The target is a GNAT-family acetyltransferase from Betaproteobacteria.

Target sequence: MSLVLTKASLERAPWLLSKTLNIVSQDAEFLRSSYPLFDQWFVSKVLPGIHTGVRTLLIEERDSMVVGLLILKHTETEKKLCTLRVRPSFESKGLGVRLFQTAFQLLGTERPLLSVSEITAPRFERLFTYFGFAQEGVYQGRYIPMVDELAYNGLLDPAPLPR

Starting minibinder sequence: GYLADDGDDYDPNLTDDEIADRLVDFMLAIEDLIARRSDSPESRALIRELMDNVAELLAVLVEQSGDPGFEDRVRKKYRERFAKYMR

Structure prediction before any mutation:
Amino acid sequence: MSLVLTKASLERAPWLLSKTLNIVSQDAEFLRSSYPLFDQWFVSKVLPGIHTGVRTLLIEERDSMVVGLLILKHTETEKKLCTLRVRPSFESKGLGVRLFQTAFQLLGTERPLLSVSEITAPRFERLFTYFGFAQEGVYQGRYIPMVDELAYNGLLDPAPLPR
Amino acid sequence: GYLADDGDDYDPNLTDDEIADRLVDFMLAIEDLIARRSDSPESRALIRELMDNVAELLAVLVEQSGDPGFEDRVRKKYRERFAKYMR
Repeated sequence: MSLVLTKASLERAPWLLSKTLNIVSQDAEFLRSSYPLFDQWFVSKVLPGIHTGVRTLLIEERDSMVVGLLILKHTETEKKLCTLRVRPSFESKGLGVRLFQTAFQLLGTERPLLSVSEITAPRFERLFTYFGFAQEGVYQGRYIPMVDELAYNGLLDPAPLPR
Repeated sequence: GYLADDGDDYDPNLTDDEIADRLVDFMLAIEDLIARRSDSPESRALIRELMDNVAELLAVLVEQSGDPGFEDRVRKKYRERFAKYMR
């Protein structure tokens, strides 16, 4: 079952937000294990962006468990795949490919902006080649110190300055 | 499992005060979204449920911040802005 949260779905069916927030709160380990600032980002950027219409969140649920997550950014100037997660027990069942294809439809492009760490990139080499994605940028230490972030189908905005 | 890039949205320098402002802005947006609907037991229950879920997210942020005053600042900002919203 797919739960799709957009500005329009919030206005039409606000109970979807309640269900989404409950799922996010309960499934902390799956959502947070690879991104320690997920909650800060989710509250400060994703939720407001859904309300203003520049973000979409999609959750795939099986047996009351989150098995897939997709977070998109779509402003007038940017079509970006920000987050794509598949629960490890559901890997190799085609969900990842379906989530990418869903992102293409929702964003209106088959080459959305995205990035992956150099640690993660080998896992996606075949899939990115299959979709025809092109690596266009390398950013040292952007999210993980001492680890390169590889950008595809575009360039990332400059990182905020340290304080 | 992996994370795609957040770009201009990922800001490790975002202050706790800025996070609190954005959370409060979202809480008020929820109130406005529901206030445009008929006042009904269902709408009131939905508001309560949404605010309970926001409180759970706030608890996570309080734990991650390490700032014992963060929750009080969020609640104060919400009450002050809600009072202005109700005028």

All structures and binding effects here are computed predictions, not measurements.

Problem: If I swap the binder's L to I at position 3, D to H at 6 and R to M at 37, does predicted binding go down?

Solution: No, it holds about steady, and the starting design remains the lead. Loop residue I3 settles against the target's hydrophobic L84, F100, V116 and F124, while H6 trades target Y35 for Y143. In the first helix, M37 cannot make arginine's hydrogen bonds to the target backbone at E11 and R12. Gains and losses may cancel.

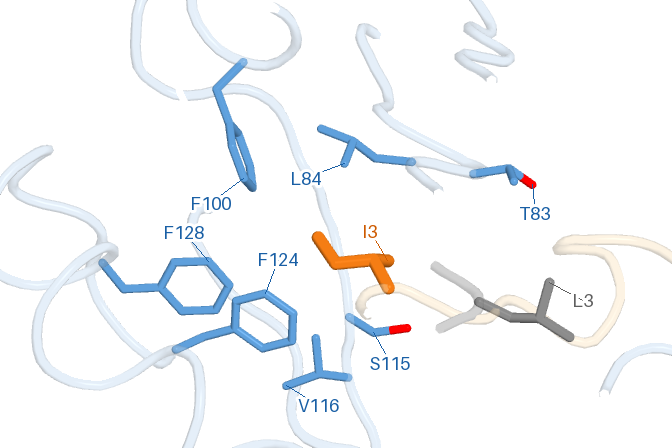
L to I at position 3 near target L84, F100 and F124, with the old side chain gray, the new orange and the target blue. In every panel, a dashed line is a polar contact in that particular model; a bond that most other predictions lack is treated as absent in the text.

Problem: Tell me whether D to N at positions 5 and 11, with E to Q at 56, affects binding.

Solution: It seems to: predicted binding weakens, and the variant is dropped. Loop residue D5 lies near the target's like-charged E149, so neutralizing it might look helpful. D11 only grazes target P160, and E56, in the second helix, touches target S25. The variant has no reliable modelled placement, leaving the cause unclear.

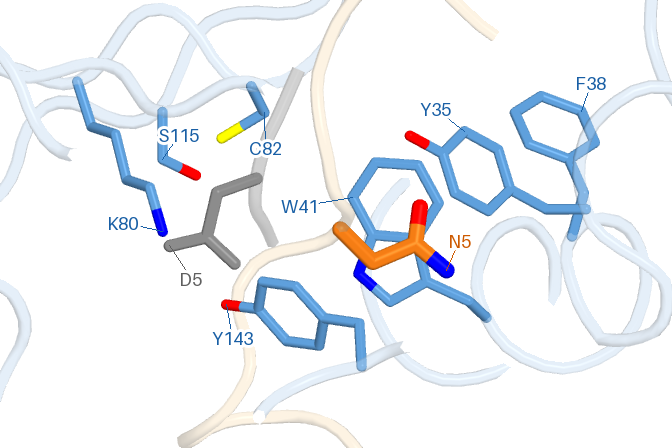
D to N at position 5, with target Y35, K80 and Y143.

Problem: Say whether L to W at position 3, Y to W at 10 and I to L at 19 hurt or help binding.

Solution: Neither, in the prediction, so the current lead stays. W3 reaches the target's L84, F100 and F124. Loop residue W10 keeps target L37 and Y143 but loses Y35, and helical L19 adds target V43. Again, filling the hydrophobic patch near position 3 comes with no net gain.

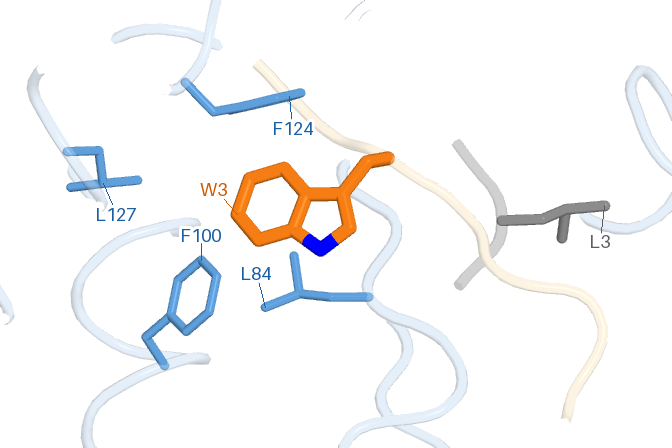
L to W at position 3, overlaid near target L84, F100 and F124.

Problem: If I introduce D to Q at position 8, Y to M at 10 and D to L at 11, does predicted binding go down?

Solution: Yes, it drops, and the lead is unchanged. The variant cannot be placed with confidence. Its loop gives up the charge pairing D8 with target K73 and the aromatic ring lying against target Y35, L37 and Y143. Either loss could matter.

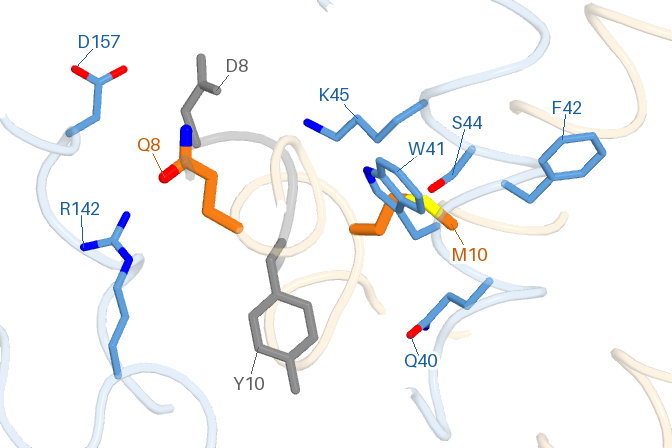
D to Q at position 8 and Y to M at 10, overlaid on the earlier pose near target W41, K45 and R142.

Problem: Tell me whether L to Q at position 3, D to G at 5 and N to Q at 53 affect binding.

Solution: They seem to: predicted binding improves, and this variant becomes the current lead. Q3 and G5 only brush the target, but glycine removes the charge near target E149 and may let the loop bend more freely. In the second helix, Q53 preserves the hydrogen bonds to target S18. No swap can be credited alone.

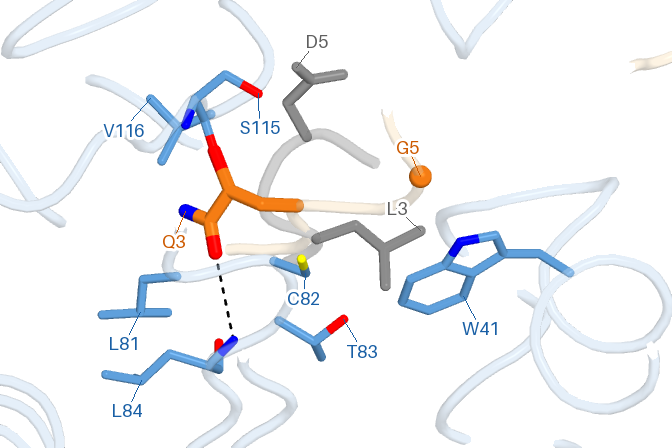
L to Q at position 3 and D to G at 5, with target T83, L84 and S115.

Problem: Say whether Q to Y at position 3, G to Y at 5 and L to Y at 61 hurt or help binding.

Solution: They hurt predicted binding and are not kept. Y3 hydrogen-bonds to target R85, and Y5 meets target W41 and Y143. However, the binder's Y10 loses target W41, and Y61, in the second helix, loses target D39 and V43. The added rings may displace better-fitting contacts.

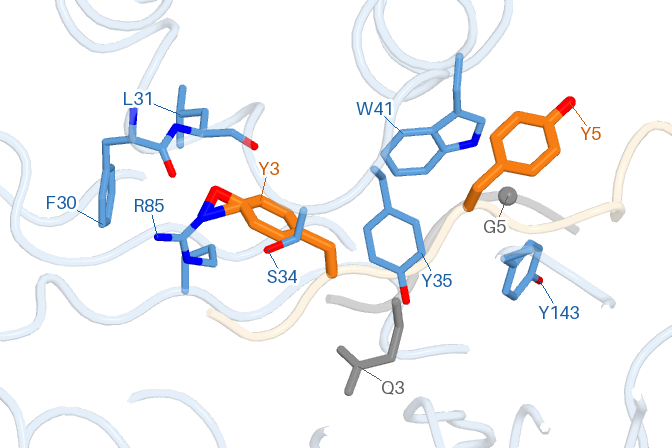
Q to Y at position 3 and G to Y at 5, with target W41, R85 and Y143.

Problem: If I introduce Q to D at position 3, A to R at 29 and Q to A at 53, does predicted binding go down?

Solution: Yes, it falls, so the current lead stands. D3 touches target R85, and helical R29 meets target H51 just as alanine does. A53 still touches target L21 but cannot supply glutamine's hydrogen bonds to S18, a plausible cost. The binder's N13 also loses target P162 and R163.

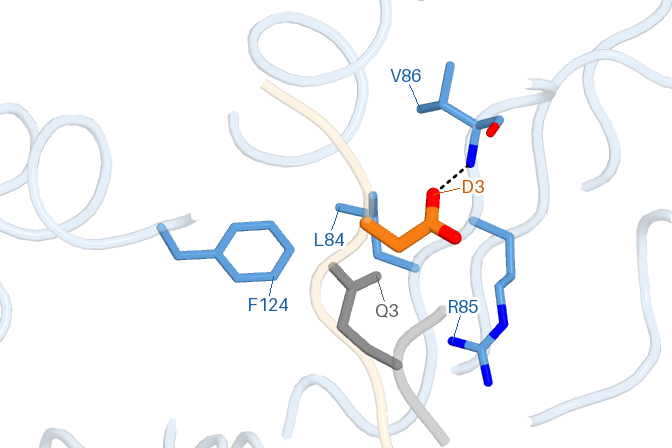
Q to D at position 3, overlaid near target L84 and R85.

Problem: Tell me whether D to E at position 9, R to H at 22 and I to V at 34 affect binding.

Solution: They seem to: modelled binding weakens, and none is retained. Loop residue E9 keeps the salt bridges to target R55 and K73 but loses a backbone hydrogen bond to K45. In the first helix, H22 still meets target S44, while the shorter V34 falls away from target P14. Length may matter even when chemistry is conserved.

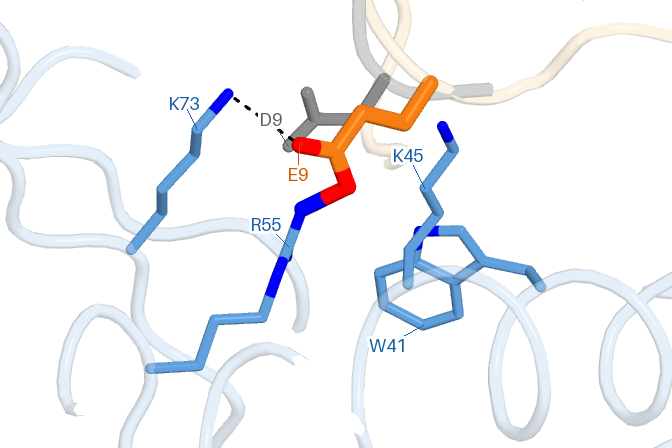
D to E at position 9, overlaid near target K45, R55 and K73.

Problem: Say whether N to L at position 13 hurts or helps binding.

Solution: Neither: the prediction is about level, and the lead keeps N13. This loop asparagine hydrogen-bonds to the backbone of target L161 and touches P162 and R163, whereas leucine makes no lasting contact. The grip on the target's tail therefore appears dispensable.

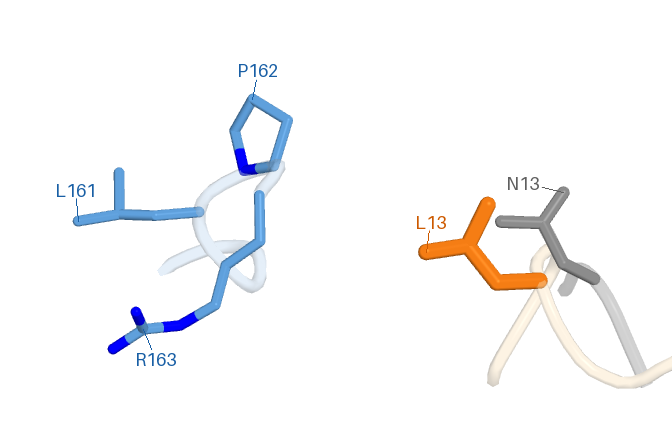
N to L at position 13, with target L161, P162 and R163.

Problem: If I introduce Y to F at position 10, does predicted binding go down?

Solution: No, it goes up, and F10 joins the current lead. Tyrosine touches target L37 and W41, while phenylalanine holds only L37 here, so the contacts do not explain the gain. Perhaps a ring without a hydroxyl better suits these hydrophobic neighbors.

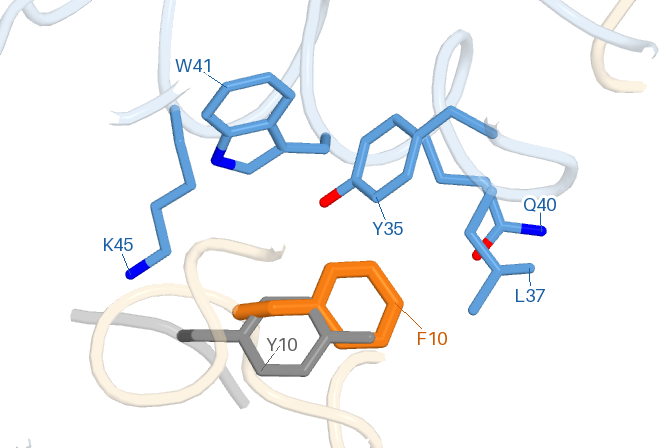
Y to F at position 10, with target L37 and W41.

Problem: Tell me whether D to P at position 11, L to D at 14 and Q to K at 53 affect binding.

Solution: They seem to: predicted binding weakens sharply, and the variant is discarded. In the loop, P11 gains target Y143 and D14 forms a salt bridge with target K45. K53 hydrogen-bonds to target N22 but loses S18. As with A53, losing S18 accompanies a decline, though neither variant isolates it.

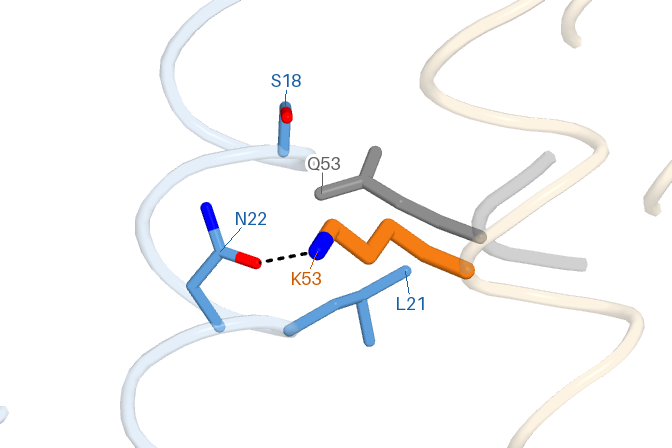
Q to K at position 53, with target S18, L21 and N22.

Problem: Say whether F to Y at position 10, V to D at 24 and L to E at 33 hurt or help binding.

Solution: They hurt predicted binding badly, and the lead stays. No dependable pose emerges. Y10 reverses the previous gain, and E33 puts an acid where leucine rests against the target's acidic E11. V24 has no stable target contact, so aspartate there might instead disturb the binder's first helix.

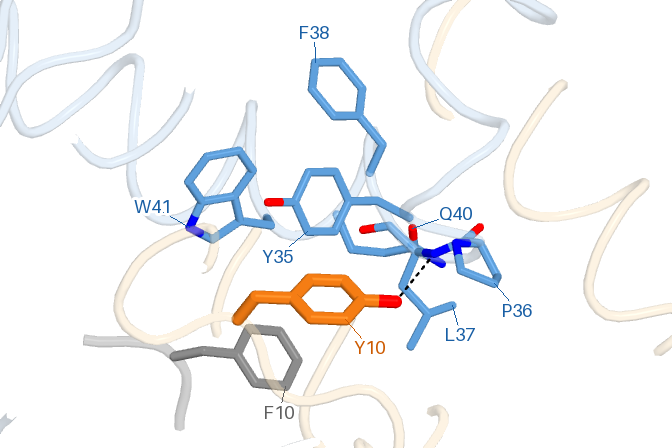
F to Y at position 10, with target Y35, L37 and W41.

Problem: If I introduce L to S at position 46, E to D at 49 and Q to H at 64, does predicted binding go down?

Solution: Yes, steeply, and the swaps are left behind. In the current lead's second helix, L46 covers target P14 and W15, while E49 and Q64 hydrogen-bond to target S18 and D39, respectively. Smaller or differently shaped side chains might lose these holds, but the variant's placement is too uncertain to tell.

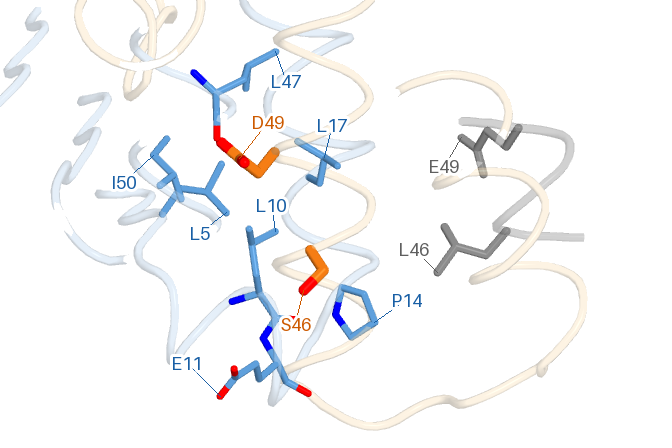
L to S at position 46 and E to D at 49, overlaid on the earlier pose near target P14 and L17.

Problem: Tell me whether G to S at position 1, Q to N at 3 and D to P at 6 affect binding.

Solution: They seem to: predicted binding improves, making this the current lead. S1 preserves a backbone hydrogen bond to target E91, and N3 keeps target R85 while releasing S34. P6 trades salt bridges with target R55 and K80 for contact with Y35 and W41. Proline suits aromatic faces and may stiffen the loop, though the credit belongs to the set.

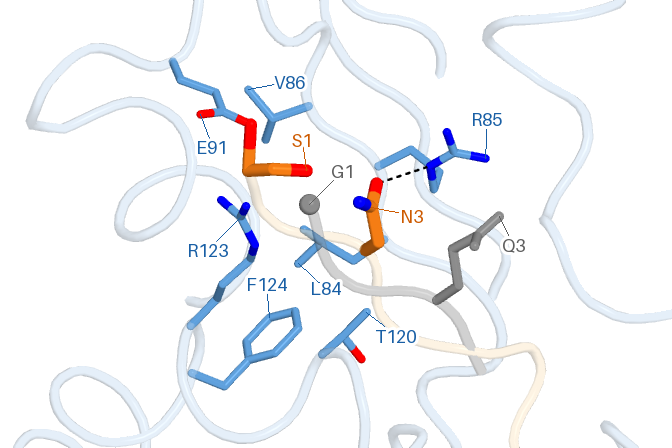
Q to N at position 3 and G to S at 1, with target R85 and E91.

Problem: Say whether G to Y at position 5, Q to N at 53 and Q to E at 64 hurt or help binding.

Solution: They hurt predicted binding severely and are not adopted. The variant finds no trustworthy pose. Tyrosine might disrupt the backbone hydrogen bond between G5 and target S115, and E64 could repel target D39, glutamine's partner. N53 reaches target S18 in the starting design, making it a less obvious suspect.

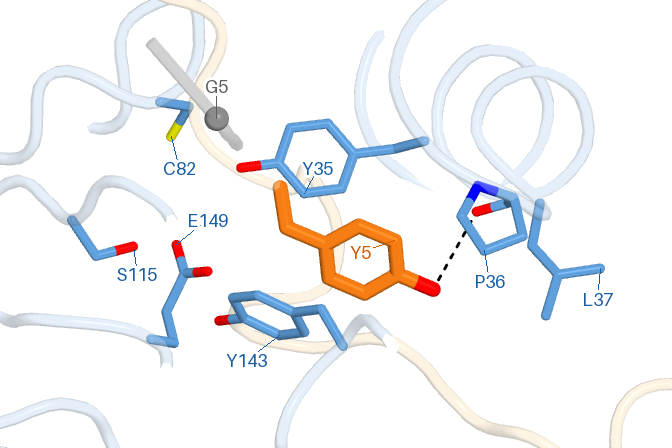
G to Y at position 5, with target Y35, S115 and Y143.

The best design carries S1, N3, G5, P6, F10 and Q53, and is predicted to bind far better than the start, with a confidently modelled interface.

Final sequence: SYNAGPGDDFDPNLTDDEIADRLVDFMLAIEDLIARRSDSPESRALIRELMDQVAELLAVLVEQSGDPGFEDRVRKKYRERFAKYMR

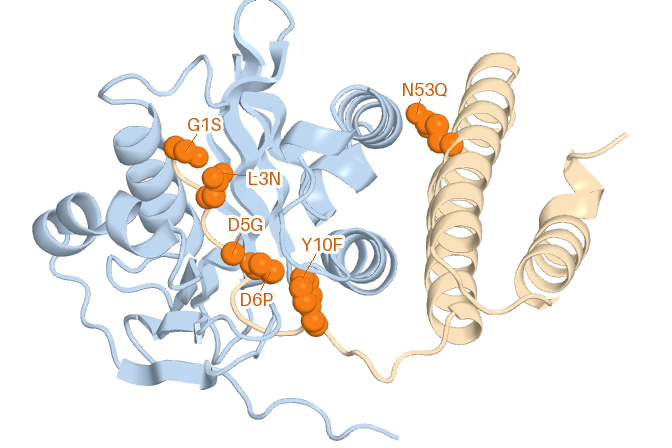
The final complex, with the target pale blue, the binder pale orange and changed side chains as orange spheres.

For this target, the predictions favor a binder loop with a small polar residue at 3, glycine at 5, proline at 6 and phenylalanine at 10, the last two against target W41. Aspartates at 8 and 9 pair with target K80, R55 and K73. The helices supply hydrophobic side chains at 23, 26, 30, 34, 46, 50, 57 and 61 for target P14, W15, L17, V43 and L47. Glutamines at 53 and 64 hydrogen-bond to target S18 and D39.

The predictions disfavor variants with tyrosine at 5, acids facing target E11 or D39, shortened hydrophobic side chains at 34 or 46, or lost hydrogen bonds to target S18. These warnings come from grouped swaps, so each is tentative. Only F10 is shown to improve predicted binding on its own.